A minibinder against a flavin reductase like protein

The target was a flavin reductase like domain-containing protein from Bacteroidota, possibly one domain of it: MVNIKSEQIYQLEKNYRISLINSLIGYRSLNLLGTTSNDGISNLCIISSTFHLGANPPLIGLVIRPEREHNDTLRNIKATGQYTLNNILPEWYMQAHQTSASYPSGVSEFDSCGFHKQYVKDFKAPFVEESNVRIGLELREVIDLDINGTTIVIGEIVHIITEDTLIAEDGTIDHSKAKTITVAGLDTYFLPHPIGQLAYAKPGIEPHLKQNDTKANV

The starting design was a minibinder of 93 residues: SEEQEKYKNLFLFRMAAQQLKVAAKKLLSPEEFEENYKKFRAAHDSVKVESTKEEIFAKFQEMLKIFGLKVEGLSFDSFFDAGFPFSLSFSLN

Modelled complex:
Amino acid sequence: MVNIKSEQIYQLEKNYRISLINSLIGYRSLNLLGTTSNDGISNLCIISSTFHLGANPPLIGLVIRPEREHNDTLRNIKATGQYTLNNILPEWYMQAHQTSASYPSGVSEFDSCGFHKQYVKDFKAPFVEESNVRIGLELREVIDLDINGTTIVIGEIVHIITEDTLIAEDGTIDHSKAKTITVAGLDTYFLPHPIGQLAYAKPGIEPHLKQNDTKANV
Amino acid sequence: SEEQEKYKNLFLFRMAAQQLKVAAKKLLSPEEFEENYKKFRAAHDSVKVESTKEEIFAKFQEMLKIFGLKVEGLSFDSFFDAGFPFSLSFSLN
Repeated sequence: MVNIKSEQIYQLEKNYRISLINSLIGYRSLNLLGTTSNDGISNLCIISSTFHLGANPPLIGLVIRPEREHNDTLRNIKATGQYTLNNILPEWYMQAHQTSASYPSGVSEFDSCGFHKQYVKDFKAPFVEESNVRIGLELREVIDLDINGTTIVIGEIVHIITEDTLIAEDGTIDHSKAKTITVAGLDTYFLPHPIGQLAYAKPGIEPHLKQNDTKANV
Repeated sequence: SEEQEKYKNLFLFRMAAQQLKVAAKKLLSPEEFEENYKKFRAAHDSVKVESTKEEIFAKFQEMLKIFGLKVEGLSFDSFFDAGFPFSLSFSLN
């Protein structure tokens, strides 16, 4: 057992600190973020900073690091007000990882990393056709953080594109059946397996499976 | 590892398939492209992580045939040894 305190964290070697801090929170949400410029140049990048922000209105937040030279993602979101989040499957996780490379401005990662675009009527941003859980978002708020210069982007869900067999009777997306992968840190990919689904917790009631003993959740 | 090599082979296949799609859009009329696109996608999507190199290469050749295209200097060994980044030269068959 170790206890690494603040002053020790600041003294760590740069790459060691980056690996430690980015991996510390465990398994992260993982998506491909699809955007387009006003003149139709698409971009695609892997992102692991998405978070749930509410069901009514249906909101998702994400964190974008300060724009590097020729980084078009945040610019595209601000310019068009529309973007997509797309789940990642094991078969093409290496292509998804490759979208994090520094491609020149005007070069689409859809083309460079081998992804097919899906467009829907009256929605400018491309979805990733290879994904089976695709989310279309409209920009609602942009929050710039003074402490480290990152930007929080808040969007409202306006499209949910998935197979009806992936939506359980209670409305839950079956990400295990979808084969949605996750990431820890910046580079370690996992295909999660569920260990159980529990009934809503109540004081004085023993935790138990959401369904009868004769039904198994996998 | 052997599993990591399977994912690498699938990566190469999918990158080559994208280049094929782009070439087909350039070399074929929109009508010819759309006529064959469903067959192309079905062949593309049939390749899985568990597919062997032989199955992958055969499927890529099938995809070329679907659009009536060829690749200069294509061979089993050159396909898997091409490295990344790579660019295939497509032409009408």

The site comprised two neighboring stretches of the target, P90 to Q98 and F110 to H116, along with the loop residues E129 and E130. The first stretch ran from a loop into a helix, the second from a helix into a strand. The binder's first helix spanned both, with Y7, L10, F11 and R14 against the first and M15, Q18 and K21 against the second. From its second helix, R41 reached target E129.

All structures and binding outcomes here were estimated by computation, and none was measured. Each trial made one replacement in the binder and was compared with the baseline, the best design up to that point.

The first trial, R to L at position 14, greatly reduced predicted binding. The arginine, in the first helix, had lain against target W92 and Q95 and formed a hydrogen bond with Q95. Leucine is shorter and cannot donate that bond, a possible cause, but the variant could not be placed reliably on the target.

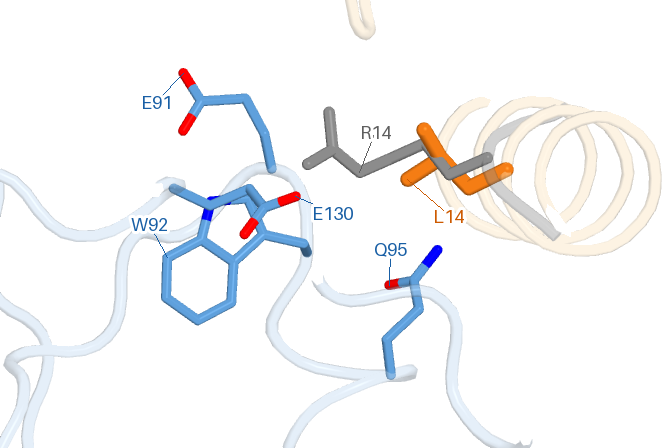
R to L at position 14 near target E91, W92, Q95 and E130, with the old side chain gray, the new one orange and target residues blue. In every panel, a dashed line is a polar contact in that particular model; the text follows the consensus of the predictions, so the two can differ.

Y to N at position 7, in the second trial, also gave a far poorer predicted binder. The tyrosine had rested on target P90, Y93 and M94, a largely nonpolar patch suited to an aromatic ring. The small, polar asparagine presumably could not cover it, although no dependable model of this complex emerged.

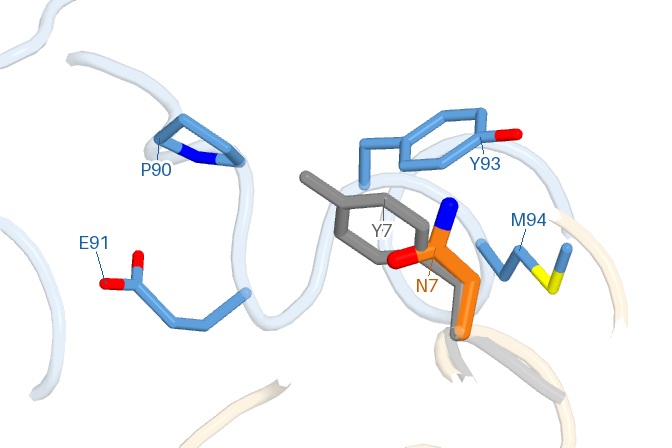
Y to N at position 7, laid onto the earlier design's pose, with target P90, E91, Y93 and M94.

In the third trial, K to H at position 8 left predicted binding essentially unchanged. Both side chains only grazed target M94, suggesting that this position lay at the margin of the interface. Binder Y7 lost its own contact with M94 at no evident cost, and the starting design remained the baseline.

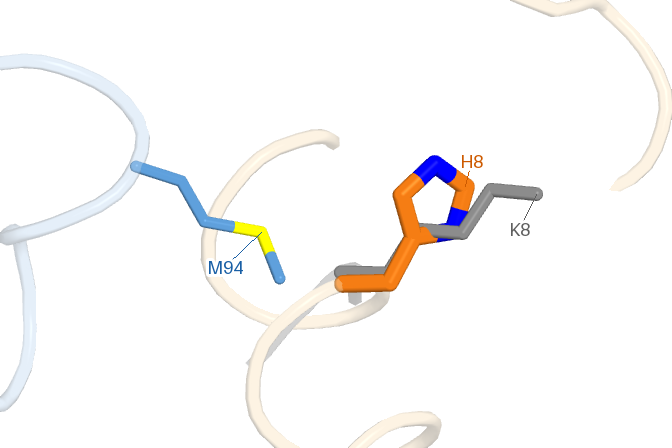
K to H at position 8, with target M94.

The fourth trial, K to E at position 21, was computed to be strongly favorable. The lysine, farther along the first helix, had both touched and hydrogen bonded to H116 on a target strand. Glutamate retained only the hydrogen bond, so added contact did not explain the gain. A carboxylate may be the better partner, since it can accept a hydrogen bond from histidine and attract any positive charge the ring carries. This variant became the baseline.

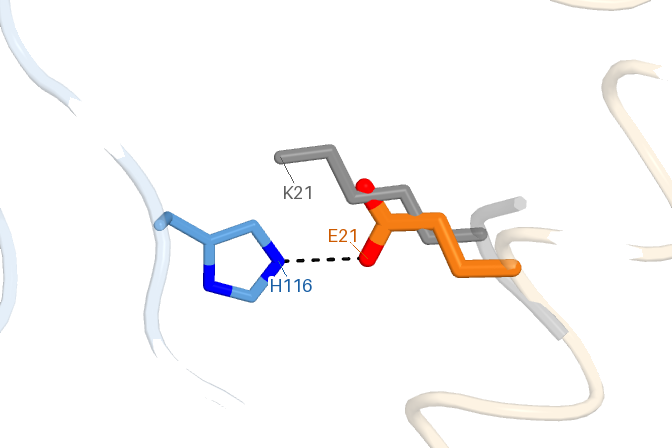
K to E at position 21, with target H116.

With R to I at position 14, the fifth trial, predicted binding fell sharply. Isoleucine still touched target Q95 but exchanged the arginine's contact with W92 for one with G114. As with leucine, a short hydrocarbon seemed a poor substitute for a long, charged side chain near the acidic target residues E91 and E130.

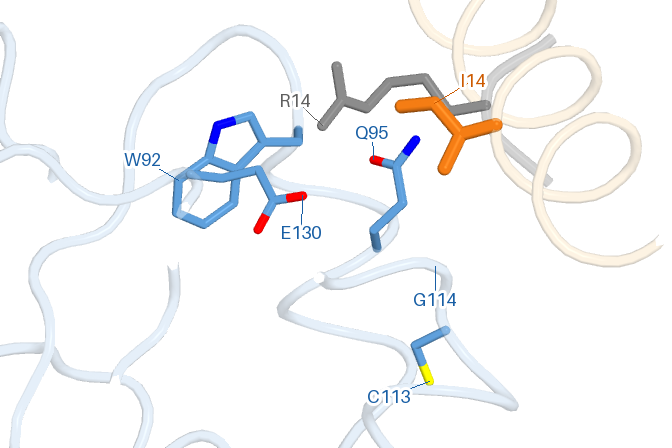
R to I at position 14, with target W92, Q95, C113, G114 and E130.

The sixth trial, F to N at position 11, was computed to be highly unfavorable. The phenylalanine had packed against M94 and Q95 on a target helix. Asparagine instead hydrogen bonded to the backbone of P90, E91, Y93 and M94, and the binder shifted. Its Y7 left target Y93 and M94 for L191, while its M15 moved from C113 to M94 and Q95. The new hydrogen bonds apparently did not compensate for the missing ring and altered register.

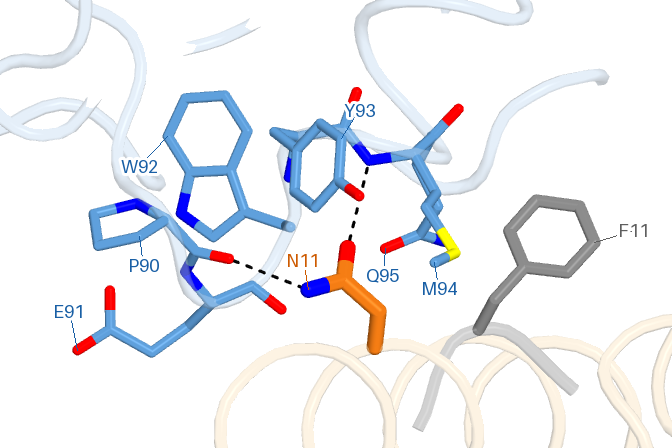
F to N at position 11, with target P90, E91, W92, Y93, M94 and Q95.

F to K at position 84, the seventh trial, reduced predicted binding. This phenylalanine, in a binder loop, had touched target Q98, whereas lysine found no lasting partner. Binder M15 gained a contact with target Q95, but the lost aromatic packing may have mattered more.

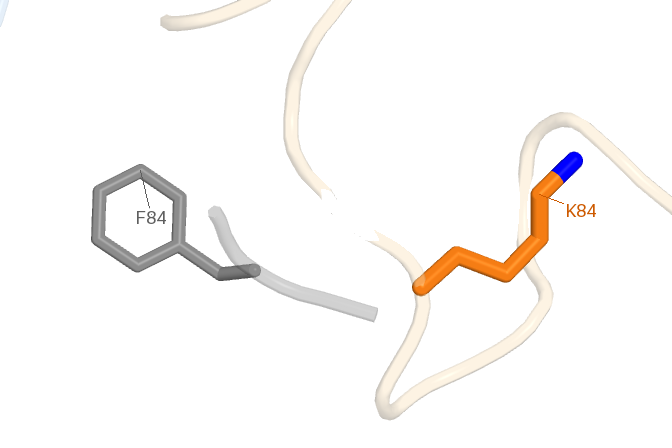
F to K at position 84, with the old binder laid onto the new pose and no target residue near enough to draw.

In the eighth trial, L to F at position 10 improved predicted binding. Both residues lay against E91 in a target loop, and the clearer changes were elsewhere. Binder R14 left target W92, gaining a hydrogen bond to the G114 backbone and a salt bridge with E130, while binder Q18 came against target D111. The larger ring may have helped by steering the arginine, a helical turn away, toward polar partners. F10 joined E21 in the baseline.

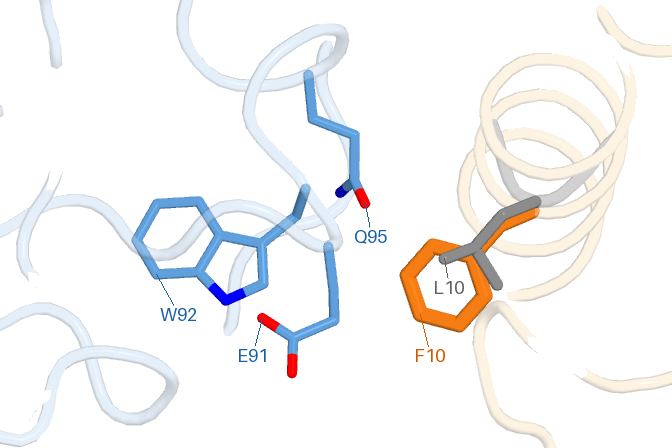
L to F at position 10, with target E91, W92 and Q95.

The ninth trial, Q to N at position 4, made no appreciable difference to predicted binding. Near the start of the first helix, either amide merely brushed target M94, so shortening it probably sacrificed little. The baseline kept glutamine.

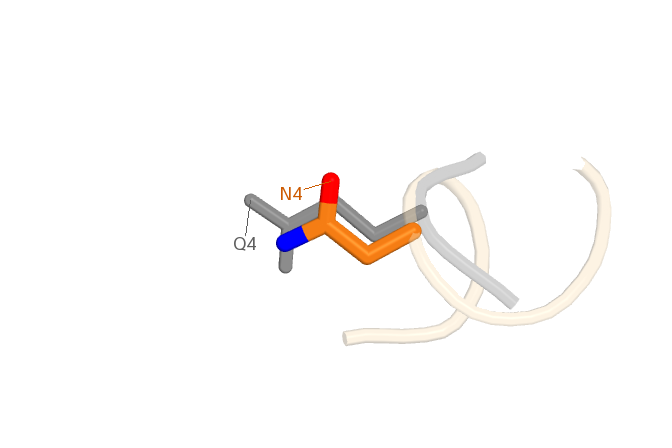
Q to N at position 4, with no target residue near enough to draw.

R to F at position 41, in the tenth trial, produced a much poorer predicted binder. The arginine had extended from the second helix to lie against target H116 and pair with E129. Phenylalanine held neither contact. Binder F10 gained target W92, but R14 lost its bond to target G114 and Q18 its contact with target D111. A neutral ring cannot form a salt bridge, which probably explained part of the loss.

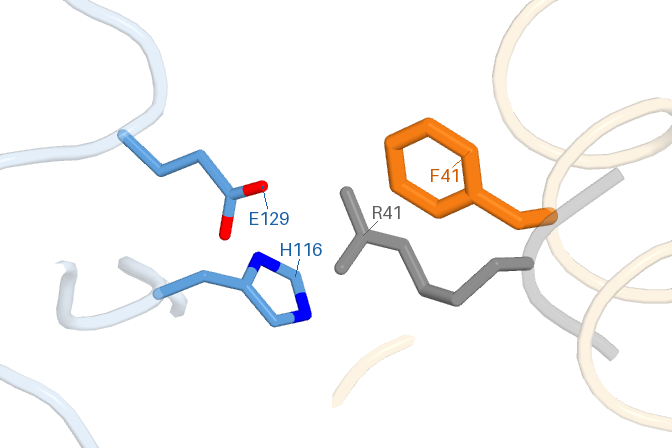
R to F at position 41, with target H116 and E129.

The eleventh trial, F to L at position 11, was expected to hurt binding severely. Leucine kept the contact with target Q95 but lost M94. New contacts from binder K8, R14 and Q18, to target M94, E130 and D111 respectively, did not offset the change. Nonpolar character alone thus seemed insufficient, perhaps because a flat ring fits particularly well against methionine.

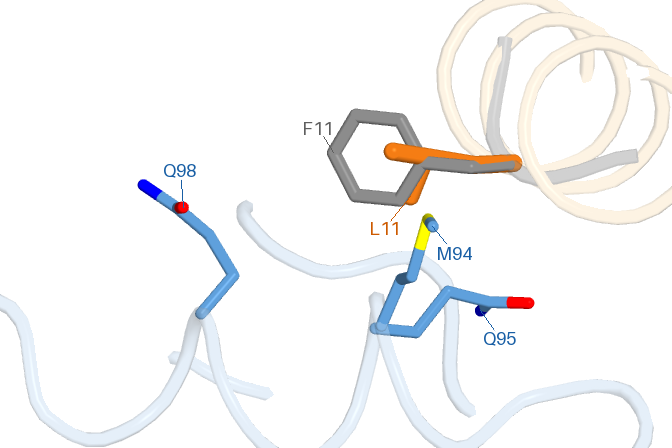
F to L at position 11, with target M94, Q95 and Q98.

V to L at position 22, the twelfth trial, gave a better predicted binder. Both side chains touched D111 on a target helix, and with leucine, binder Q18 gained a hydrogen bond to the backbone of target F110. The slightly longer side chain may have seated this part of the binder helix better, and leucine also favors helices more than valine does. The replacement was carried into the baseline.

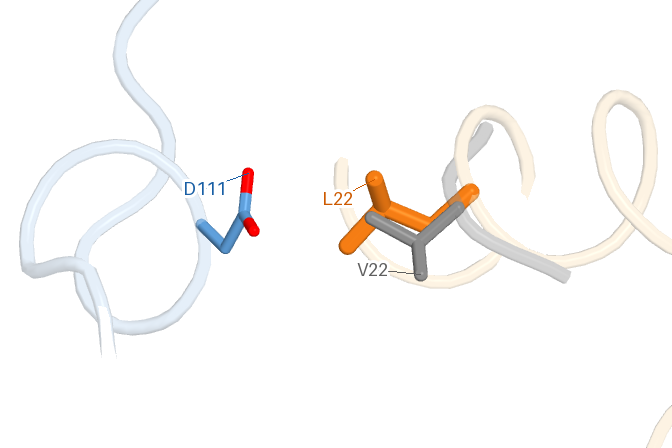
V to L at position 22, with target D111.

In the thirteenth trial, F to Y at position 10 was computed to be unfavorable. In the current baseline, the phenylalanine touched both E91 and W92 of the target, whereas tyrosine touched only E91. The added hydroxyl found no hydrogen bond partner there and may have displaced the ring from the tryptophan.

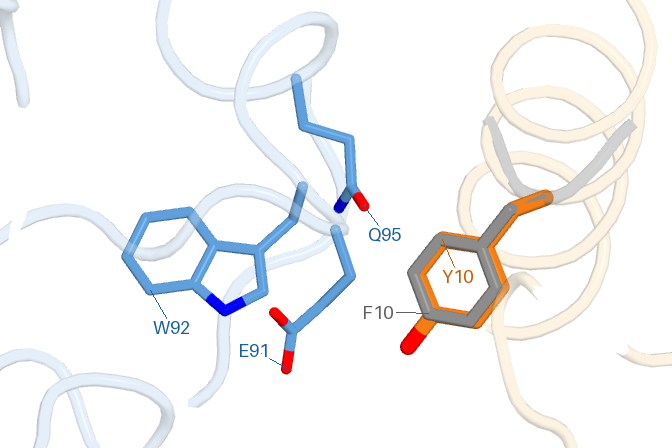
F to Y at position 10, with target E91, W92 and Q95.

Predicted binding dropped steeply with R to H at position 14, the fourteenth trial. Histidine still lay against target Q95, but lacked the hydrogen bond to G114 and the salt bridge with E130. Binder Q18 and Q19 also lost their bonds to the target backbone at F110 and D111. Together with leucine and isoleucine, this suggested that arginine's reach and charge mattered, and that polarity alone would not do.

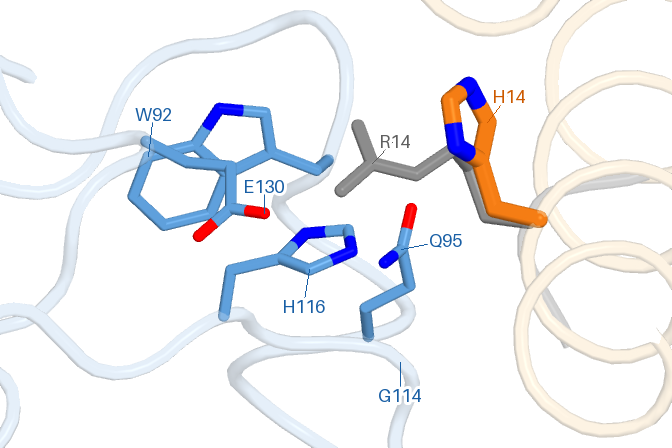
R to H at position 14, with target W92, Q95, G114, H116 and E130.

The fifteenth trial, E to M at position 21, was strongly unfavorable in the prediction. Methionine touched target H116 without hydrogen bonding to it, and binder Q19 lost its bond to the target D111 backbone. Since lysine had hydrogen bonded to H116 yet also fared much worse than glutamate, the acidic group itself appeared to be the useful feature.

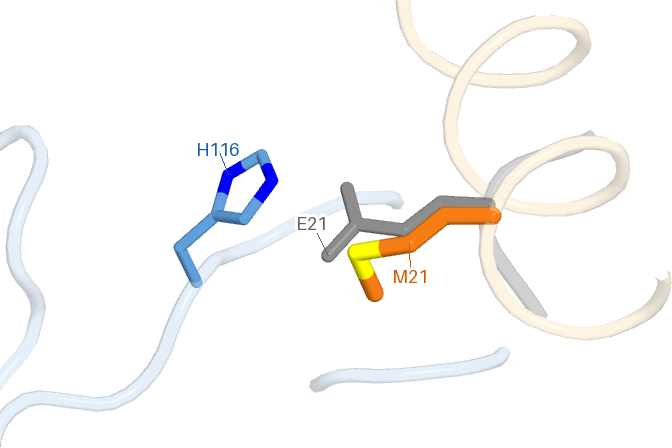
E to M at position 21, with target H116.

L to F at position 22, in the sixteenth trial, made the design a far poorer predicted binder. The ring did not maintain leucine's contact with target D111, and binder Q18 and Q19 lost their hydrogen bonds to the target backbone at F110, F115 and D111. The position seemed to have an optimal size, with valine somewhat small and phenylalanine too bulky for the helix to sit close.

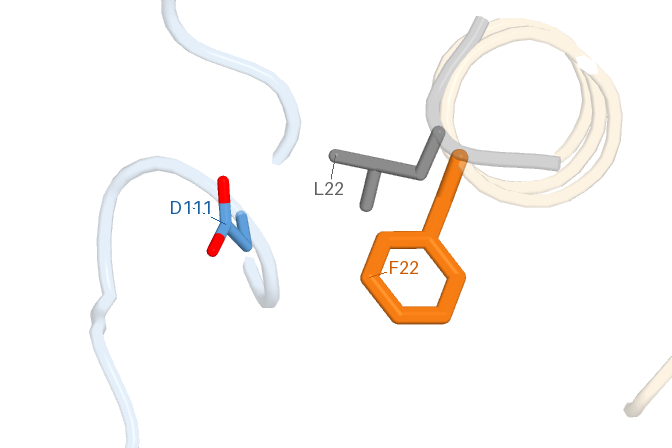
L to F at position 22, with target D111.

In the seventeenth trial, F to K at position 11 greatly reduced predicted binding. It put a flexible, charged side chain where the ring had covered target M94 and Q95, and the variant's placement remained uncertain. Like asparagine and leucine, lysine lacked the aromatic face that this spot appeared to prefer.

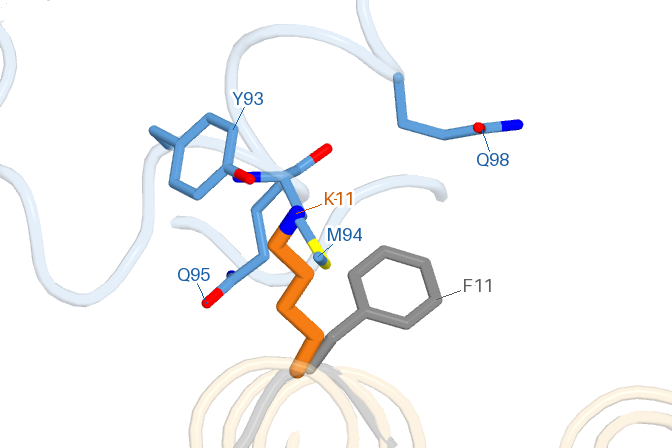
F to K at position 11, laid onto the earlier design's pose, with target Y93, M94, Q95 and Q98.

The best design came from the twelfth trial and combined K to E at position 21, L to F at position 10 and V to L at position 22. It was a far better predicted binder than the starting design, with a confidently modelled interface: SEEQEKYKNFFLFRMAAQQLELAAKKLLSPEEFEENYKKFRAAHDSVKVESTKEEIFAKFQEMLKIFGLKVEGLSFDSFFDAGFPFSLSFSLN

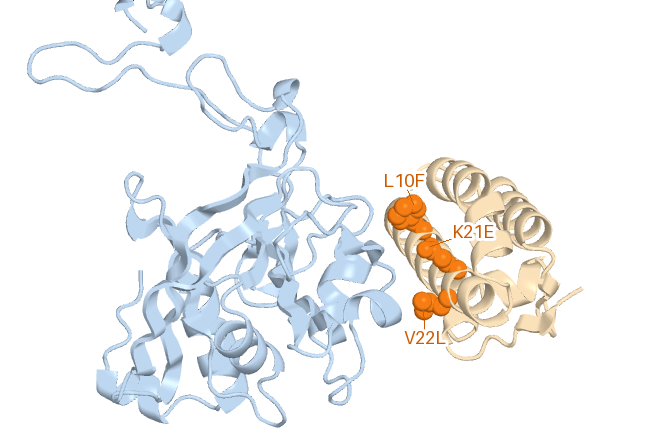
The whole final complex, with the target pale blue, the binder pale orange and the side chains that differ from the start as orange spheres.

The predictions favored a helix with an aromatic end and a more polar continuation. Binder Y7, F10 and F11 covered the target from E91 to Q95, with phenylalanine preferred at both 10 and 11. Farther along, they favored arginine at 14 for target G114 and E130, glutamate at 21 for H116, and a medium aliphatic side chain at 22 for D111. Binder Q18 and Q19 bonded to the target backbone, though neither was varied. Outside that helix, arginine at 41 was favored for target E129 and phenylalanine over lysine at 84, while positions 4 and 8 tolerated the replacements tried.

The changes to avoid, by these predictions, were removing the rings at 7 and 11, adding a hydroxyl at 10, giving up either arginine, placing a basic or nonpolar residue at 21, and putting a bulky ring at 22.